Biochemist: The target is FeoA from Methanobacteriaceae: MTTVNDLKPGETGIVKRHKVKGSLGKHLKEMGLVNGTPIKLERVAPLGYPVEIRIQGFSLALRKEEAESIELE

The starting binder is this nanobody: QVQLQESGGGLVQAGGSLRLSCAASGRTISIFVMGWYRQAPGKEREFVATIGILGIPIYADSVKGRFTISRDNAKNTVYLQMNSLKPEDTAVYYCAAADYDPDDDDDDDGGGMNYWGQGTQVTVSS

Structure prediction before any mutation:
């Protein structure tokens, strides 16, 4: 299983599904993060997390558990 | 339940444009994530575009800059404006919808489409 955790800075993944919990998960559903959506890993914090992803014109900071919950194709 | 009906497909020469419409009935689309997928002969169905509840569009890289998704909640309709069409865009185009659930159930999977239209054929000749 491939997740956002498997991306390197500059790489793009294609969303398969996501199980992000809490308010961030609701936000991802509302903005239309669906199967087939491209997401790009922009940068990684010095300790490895949070990571910053880009979806279209939006950037989000993800904790480890949130990044693990976004499955890629 | 919501029903989705696509229209506006047809035959067009490369470099041309088409506008697809997706009329929804049964429920208002204002609470749905709406999208377009396509399936070419011999290929799996692929993502084209979505537009979220807040009106922010997301595109597949292969169509970015050429296609524009929009929604008109008052007409209960979603559009896909397709410009600079290429033979590779030839496919059946499907309108799809995901029901946004405002309930606080954090075990639900995201990203799946619940409702699908019947499809409309787009053929781009060289």

Structural biologist: Every structure and effect here comes from a computed prediction of the interface, not a measurement.

Biochemist: Numbering straight along each chain, would the nanobody bind better or worse after the CDR3 substitutions D109E/G110H?

Structural biologist: Worse, by the prediction. Binder Asp109 starts out salt-bridged to target Lys19, and binder Gly110 makes a backbone-to-backbone hydrogen bond with target His18. The variant has no reliable pose. Larger side chains might disturb that close approach, but I cannot separate their effects.

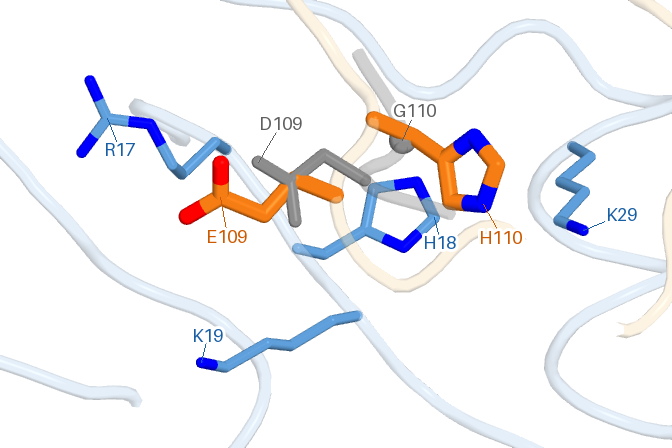
D109E/G110H near target Arg17, His18 and Lys19, with old side chains gray, new ones orange and target residues blue. Here and below, any dashes link polar atoms that lie close in one sampled model; the text goes by what most predictions agree on, which may be fewer bonds.

Biochemist: Is the Y100L/G110D variant worth pursuing for binding?

Structural biologist: No, it is predicted to bind worse than the start. In CDR3, Tyr100 rests against target Glu30 and hydrogen-bonds to it, which a leucine side chain cannot do. Aspartate also adds charge where the binder's backbone meets target His18. Either could hurt, though the variant's placement is uncertain.

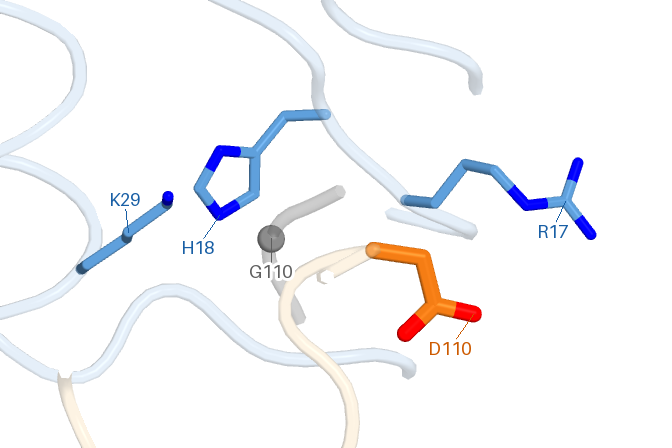
G110D laid onto the earlier design's pose, near target Arg17, His18 and Lys29.

Biochemist: Is binding lower or higher after D109E/G111D?

Structural biologist: Lower, as modelled. Binder Gly111 pairs its backbone with that of target Asn35. Aspartate may fit poorly there, while glutamate lengthens the side chain reaching target Lys19. Without a dependable pose, both explanations are tentative.

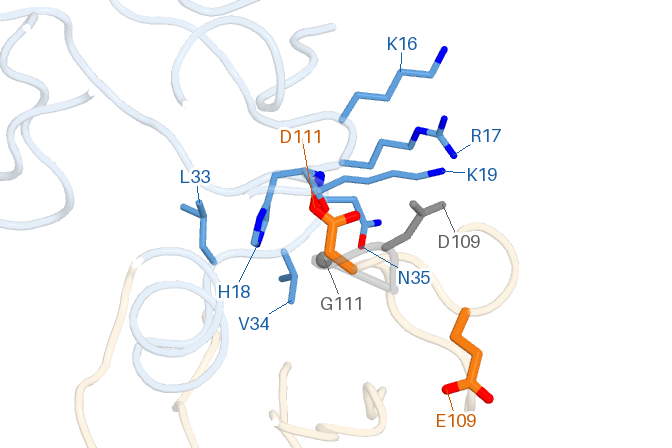
D109E/G111D near target His18, Lys19, Val34 and Asn35.

Biochemist: Could V33W/G110S strengthen binding?

Structural biologist: No, it is expected to weaken binding greatly. Val33 in CDR1 lies against target Glu30 and Gly32, where tryptophan may be too bulky. Serine also limits the backbone freedom of binder position 110. No convincing pose emerges to show which matters more.

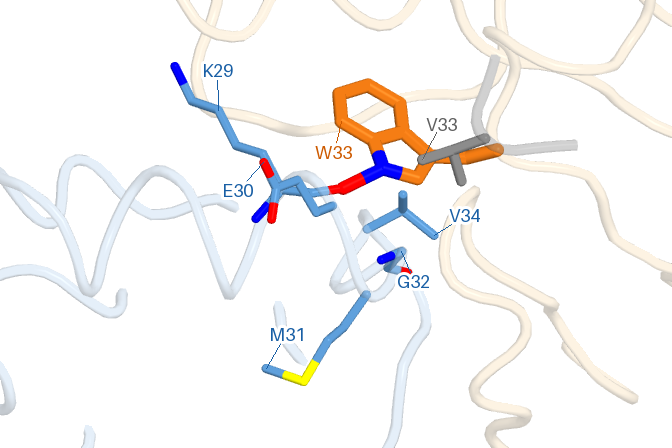
V33W beside target Glu30, Met31 and Gly32.

Biochemist: Suppose someone swaps in I58Q/G111S. Is that an upgrade?

Structural biologist: No, a predicted downgrade, so the start remains the incumbent. Ile58 in CDR2 nestles against target Thr37 and Ile55, a patch that probably suits a nonpolar side chain better than glutamine. But serine also alters the binder's link to target Asn35, and the new contacts are unresolved.

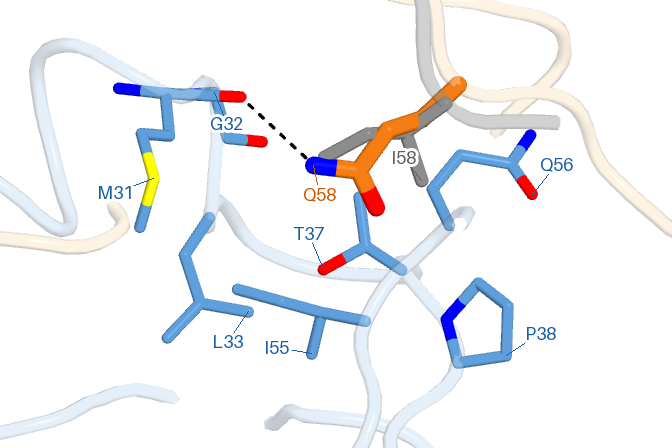
I58Q near target Thr37, Pro38 and Ile55.

Biochemist: Would it bind better or worse after G52N/L54Y?

Structural biologist: Better, the prediction says, and this becomes the incumbent. In CDR2, Gly52 and Leu54 only graze the target around Glu30. Now binder Asn52 hydrogen-bonds to the backbone of target Met31, and both new side chains pack against that helical residue. The amide and ring plausibly fill underused space, although neither earns the credit alone. In exchange, binder Thr50 and Ile53 lose hydrogen bonds to the target backbone.

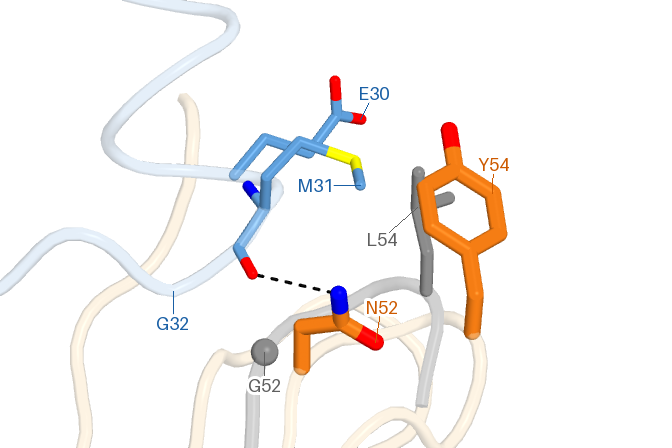
G52N/L54Y beside target Glu30, Met31 and Gly32.

Biochemist: On that incumbent, is G111S alone worth pursuing?

Structural biologist: No, its computed binding is worse. Binder Ser111 keeps the backbone bond to target Asn35 and adds packing against target His18 and Val34, but binder Asp109 loses its hydrogen bond to that asparagine. I infer that even a small side chain strains this part of CDR3, consistent with both earlier rounds that replace this glycine.

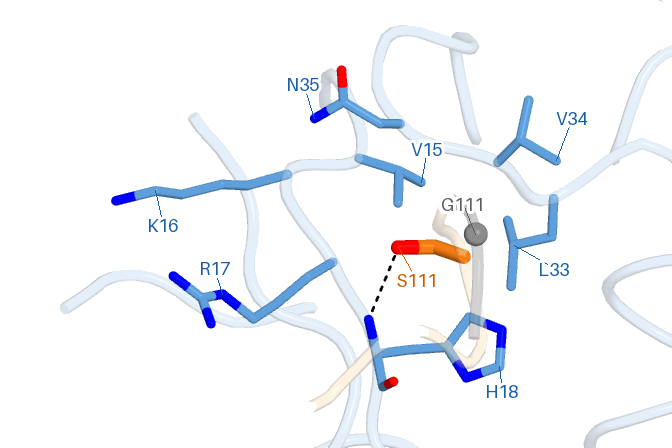
G111S among target His18, Val34 and Asn35.

Biochemist: Is binding lower or higher with D107E/D108F?

Structural biologist: Lower, in the prediction. Both CDR3 aspartates hover near target Lys19. Binder Glu107 finds no lasting partner, and Phe108 merely brushes the surface. Elsewhere, binder Phe47 and Ile58 lose packing against target Val34 and Ile55, respectively. Removing an acid beside a basic patch may contribute.

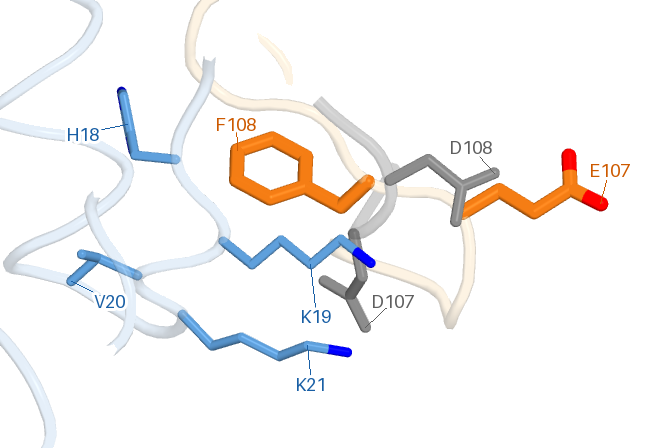
D107E/D108F near target His18, Lys19, Val20 and Lys21.

Biochemist: Could Y54H/D107W boost binding?

Structural biologist: No, modelled binding falls sharply, and no trustworthy pose remains. Histidine offers a smaller ring where binder Tyr54 covers target Met31, while tryptophan replaces a binder acid near target Lys19 and Lys21. Poorer packing and weaker charge attraction are both possible.

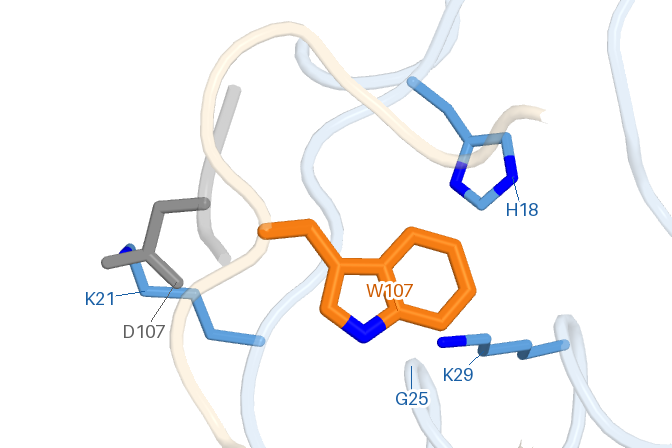
D107W near target His18, Lys21 and Lys29.

Biochemist: Would swapping in A98R/Y100V be an upgrade?

Structural biologist: Yes, a large predicted upgrade, and both substitutions carry forward. In the incumbent's CDR3, Ala98 scarcely reaches target Lys29, and Tyr100 leans on target Lys26. The smaller Val100 instead packs against target Lys29 and Glu30. Binder Asp104 gains a backbone hydrogen bond to target Lys29, and binder Asp108 a salt bridge to target Lys19. The new arginine puts like charge near target Lys29, so the benefit may come from the whole loop settling differently.

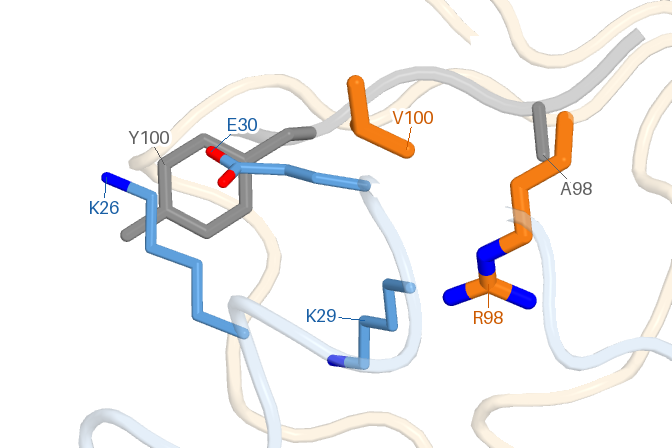
A98R/Y100V beside target Lys26, Lys29 and Glu30.

Biochemist: Would it bind better or worse after N52P/G110F?

Structural biologist: Much worse, as computed. Binder Pro52 still touches target Met31 but cannot donate asparagine's hydrogen bond, and binder Tyr54 loses its packing there. Binder Phe110 keeps the backbone bond to target His18 and adds packing on it and target Lys29. The visible damage is mainly in CDR2, though either substitution could be responsible.

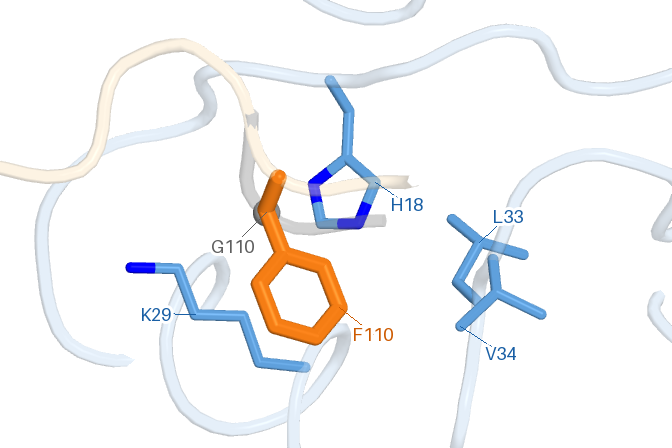
G110F among target His18, Lys29, Leu33 and Val34.

Biochemist: Is V33P/P102D worth pursuing?

Structural biologist: No, it is expected to bind far worse. Binder position 33 shifts its packing from target Gly32 to Glu30, while binder Asp102 lacks even proline's light contact with target Lys26. Binder Asp101 gains a salt bridge to that lysine, but binder Asp104 and Asp108 lose their bonds to target Lys29 and Lys19. Adding one proline and removing another may reshape both loops.

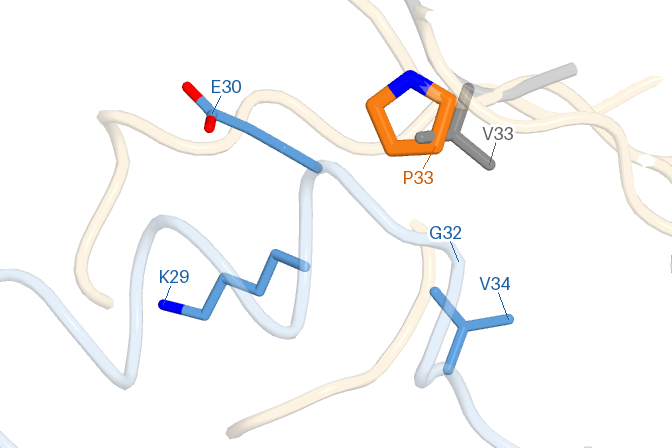
V33P near target Glu30, Gly32 and Val34.

Biochemist: Is binding lower or higher after D107Q alone?

Structural biologist: Far lower, the prediction says. Binder Asp107 only skims target Lys19 and Lys29, and glutamine skims just the latter. Binder Asp104 and Asp108 again lose their bonds to these lysines, and binder Thr50 leaves target Val34. The direct contacts hardly explain so large a drop; the negative charge may attract the lysines from a distance or help shape the loop.

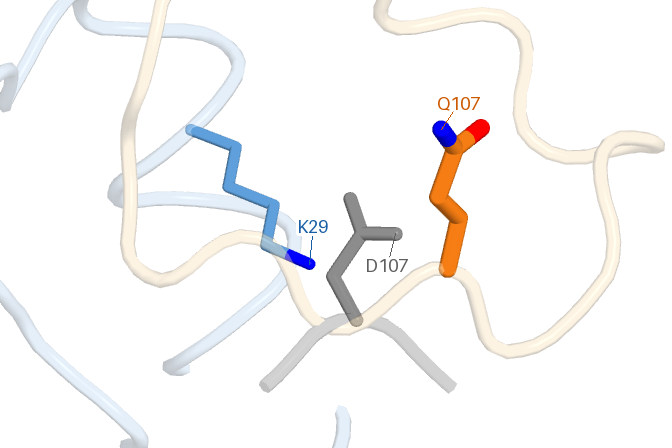
D107Q near target Lys29.

Biochemist: Could I53T/D104S improve binding?

Structural biologist: No, a steep decline is predicted. Binder Ile53 packs against target Glu30, which the smaller threonine hardly reaches. Binder Ser104 lacks its predecessor's backbone bond to target Lys29, and binder Asp108 loses its salt bridge to target Lys19. CDR2 and CDR3 both seem to loosen, so I cannot assign the blame.

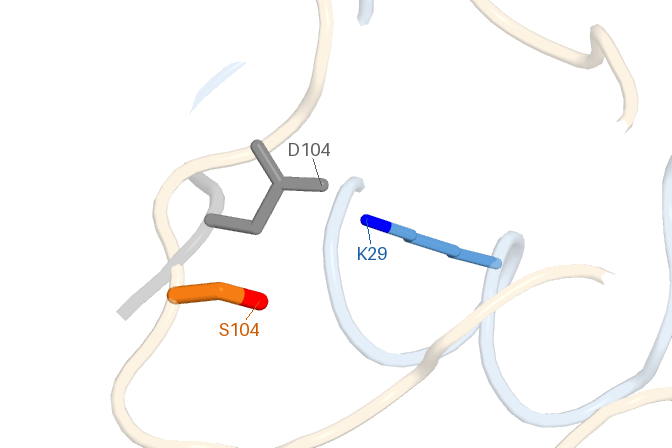
D104S near target Lys29.

Biochemist: Suppose someone introduces I31R. Is that an upgrade?

Structural biologist: Yes, a modelled upgrade, making it the incumbent. Ile31 in CDR1 has no persistent contact, whereas arginine reaches target Glu30 to form a salt bridge, apparently outweighing the like charge of nearby target Lys26. Binder Tyr54 also gains a hydrogen bond and packing with that glutamate. The same contacts lost with D107Q disappear here too, so they do not look essential.

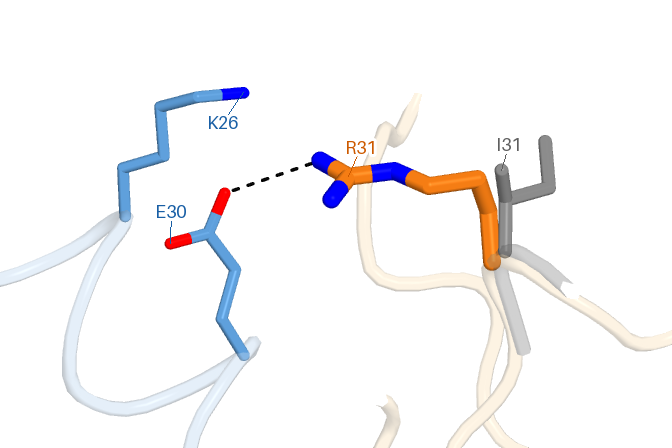
I31R beside target Lys26 and Glu30.

Biochemist: Would it bind better or worse after N52Q/D106I?

Structural biologist: Far worse, by the prediction, with no settled pose. Glutamine may be too long to preserve binder Asn52's hydrogen bond to target Met31. Isoleucine cannot replace binder Asp106's salt bridge to target Lys21. Either loss could matter.

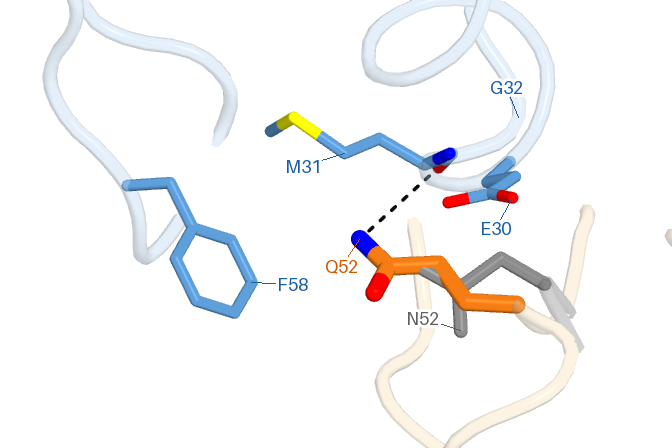
N52Q near target Glu30, Met31, Gly32 and Phe58.

Biochemist: Is D105I worth pursuing?

Structural biologist: No, its predicted binding is weaker. Binder Asp105 sits at the fringe of target Lys29, and isoleucine makes no stable contact. Binder Asp106 loses its salt bridge to target Lys21, and binder Pro102 its packing on target Lys29. The acid may help position its neighbors in CDR3.

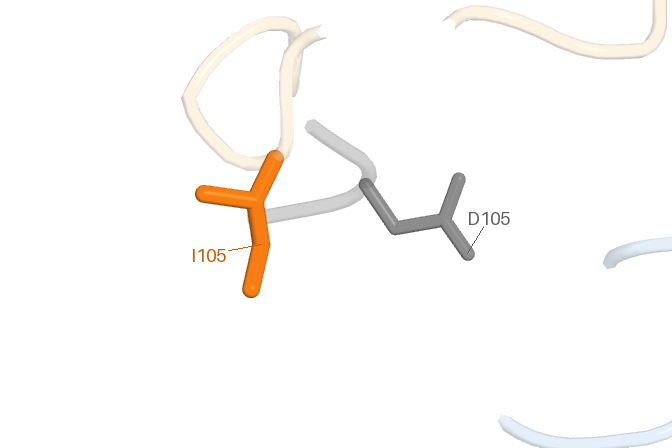
D105I, with the old binder laid onto the new pose and no target residue near enough to draw.

Biochemist: Is binding lower or higher after R98S/D107A?

Structural biologist: Much lower, as modelled. Despite its charge, binder Arg98 packs against target Lys29 and Val34 in the incumbent, while serine barely reaches the lysine. Alanine removes the binder acid near target Lys19, and binder Tyr54 loses its hydrogen bond to target Glu30. Since D107Q alone is so costly, this round does not establish the arginine's importance.

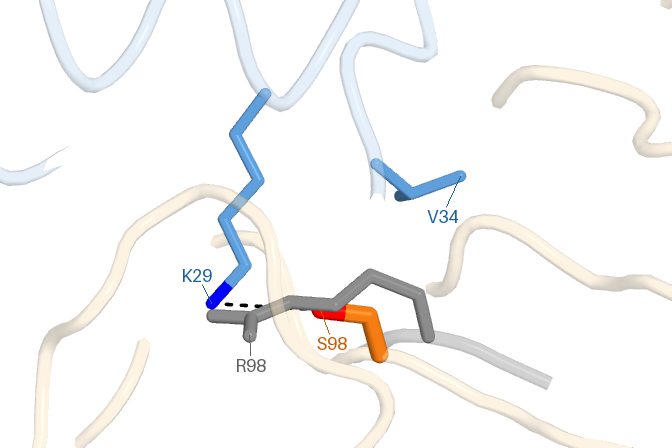
R98S beside target Lys29 and Val34.

Biochemist: Which design comes out best overall?

Structural biologist: The one carrying I31R/G52N/L54Y/A98R/Y100V, predicted to bind far better than the start, with a confidently modelled interface: QVQLQESGGGLVQAGGSLRLSCAASGRTISRFVMGWYRQAPGKEREFVATINIYGIPIYADSVKGRFTISRDNAKNTVYLQMNSLKPEDTAVYYCAARDVDPDDDDDDDGGGMNYWGQGTQVTVSS

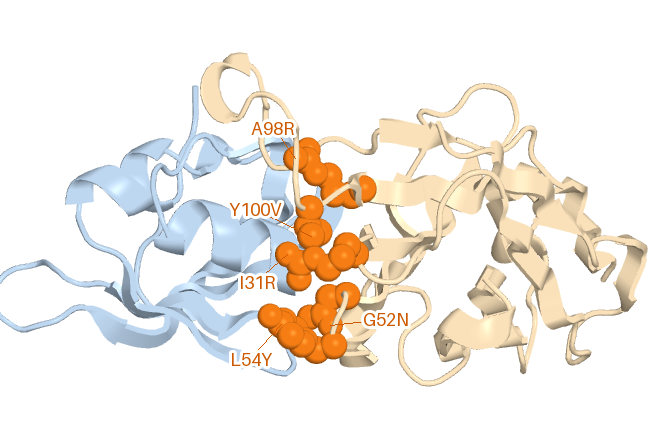
The whole final complex, with the target pale blue, the binder pale orange and side chains that differ from the start as orange spheres.

Biochemist: So what does this target want from a binder?

Structural biologist: The predictions favor polar bonds backed by packing along the target's helix. Binder Arg31 supplies a positive partner for target Glu30, the only gain traced to a single substitution. A short amide at binder 52 and an aromatic ring at 54 engage target Met31, while a long side chain at binder 98 and a compact nonpolar one at 100 lie against target Lys29.

Nonpolar binder residues cover the adjoining surface: Phe47 and Met113 meet target Val34, and Ile58 meets target Thr37, Pro38, Ile55 and Phe58. The predictions also favor an acidic CDR3 facing target Lys19, Lys21, Lys26 and Lys29, followed by glycines at binder 110 and 111 whose backbones pair with target His18 and Asn35.

They argue most directly against neutralizing binder Asp105 or Asp107, however lightly these touch, and against adding a side chain at Gly111. Replacing binder Val33, Asn52 or Gly110 also looks unfavorable, though that evidence comes only from paired substitutions.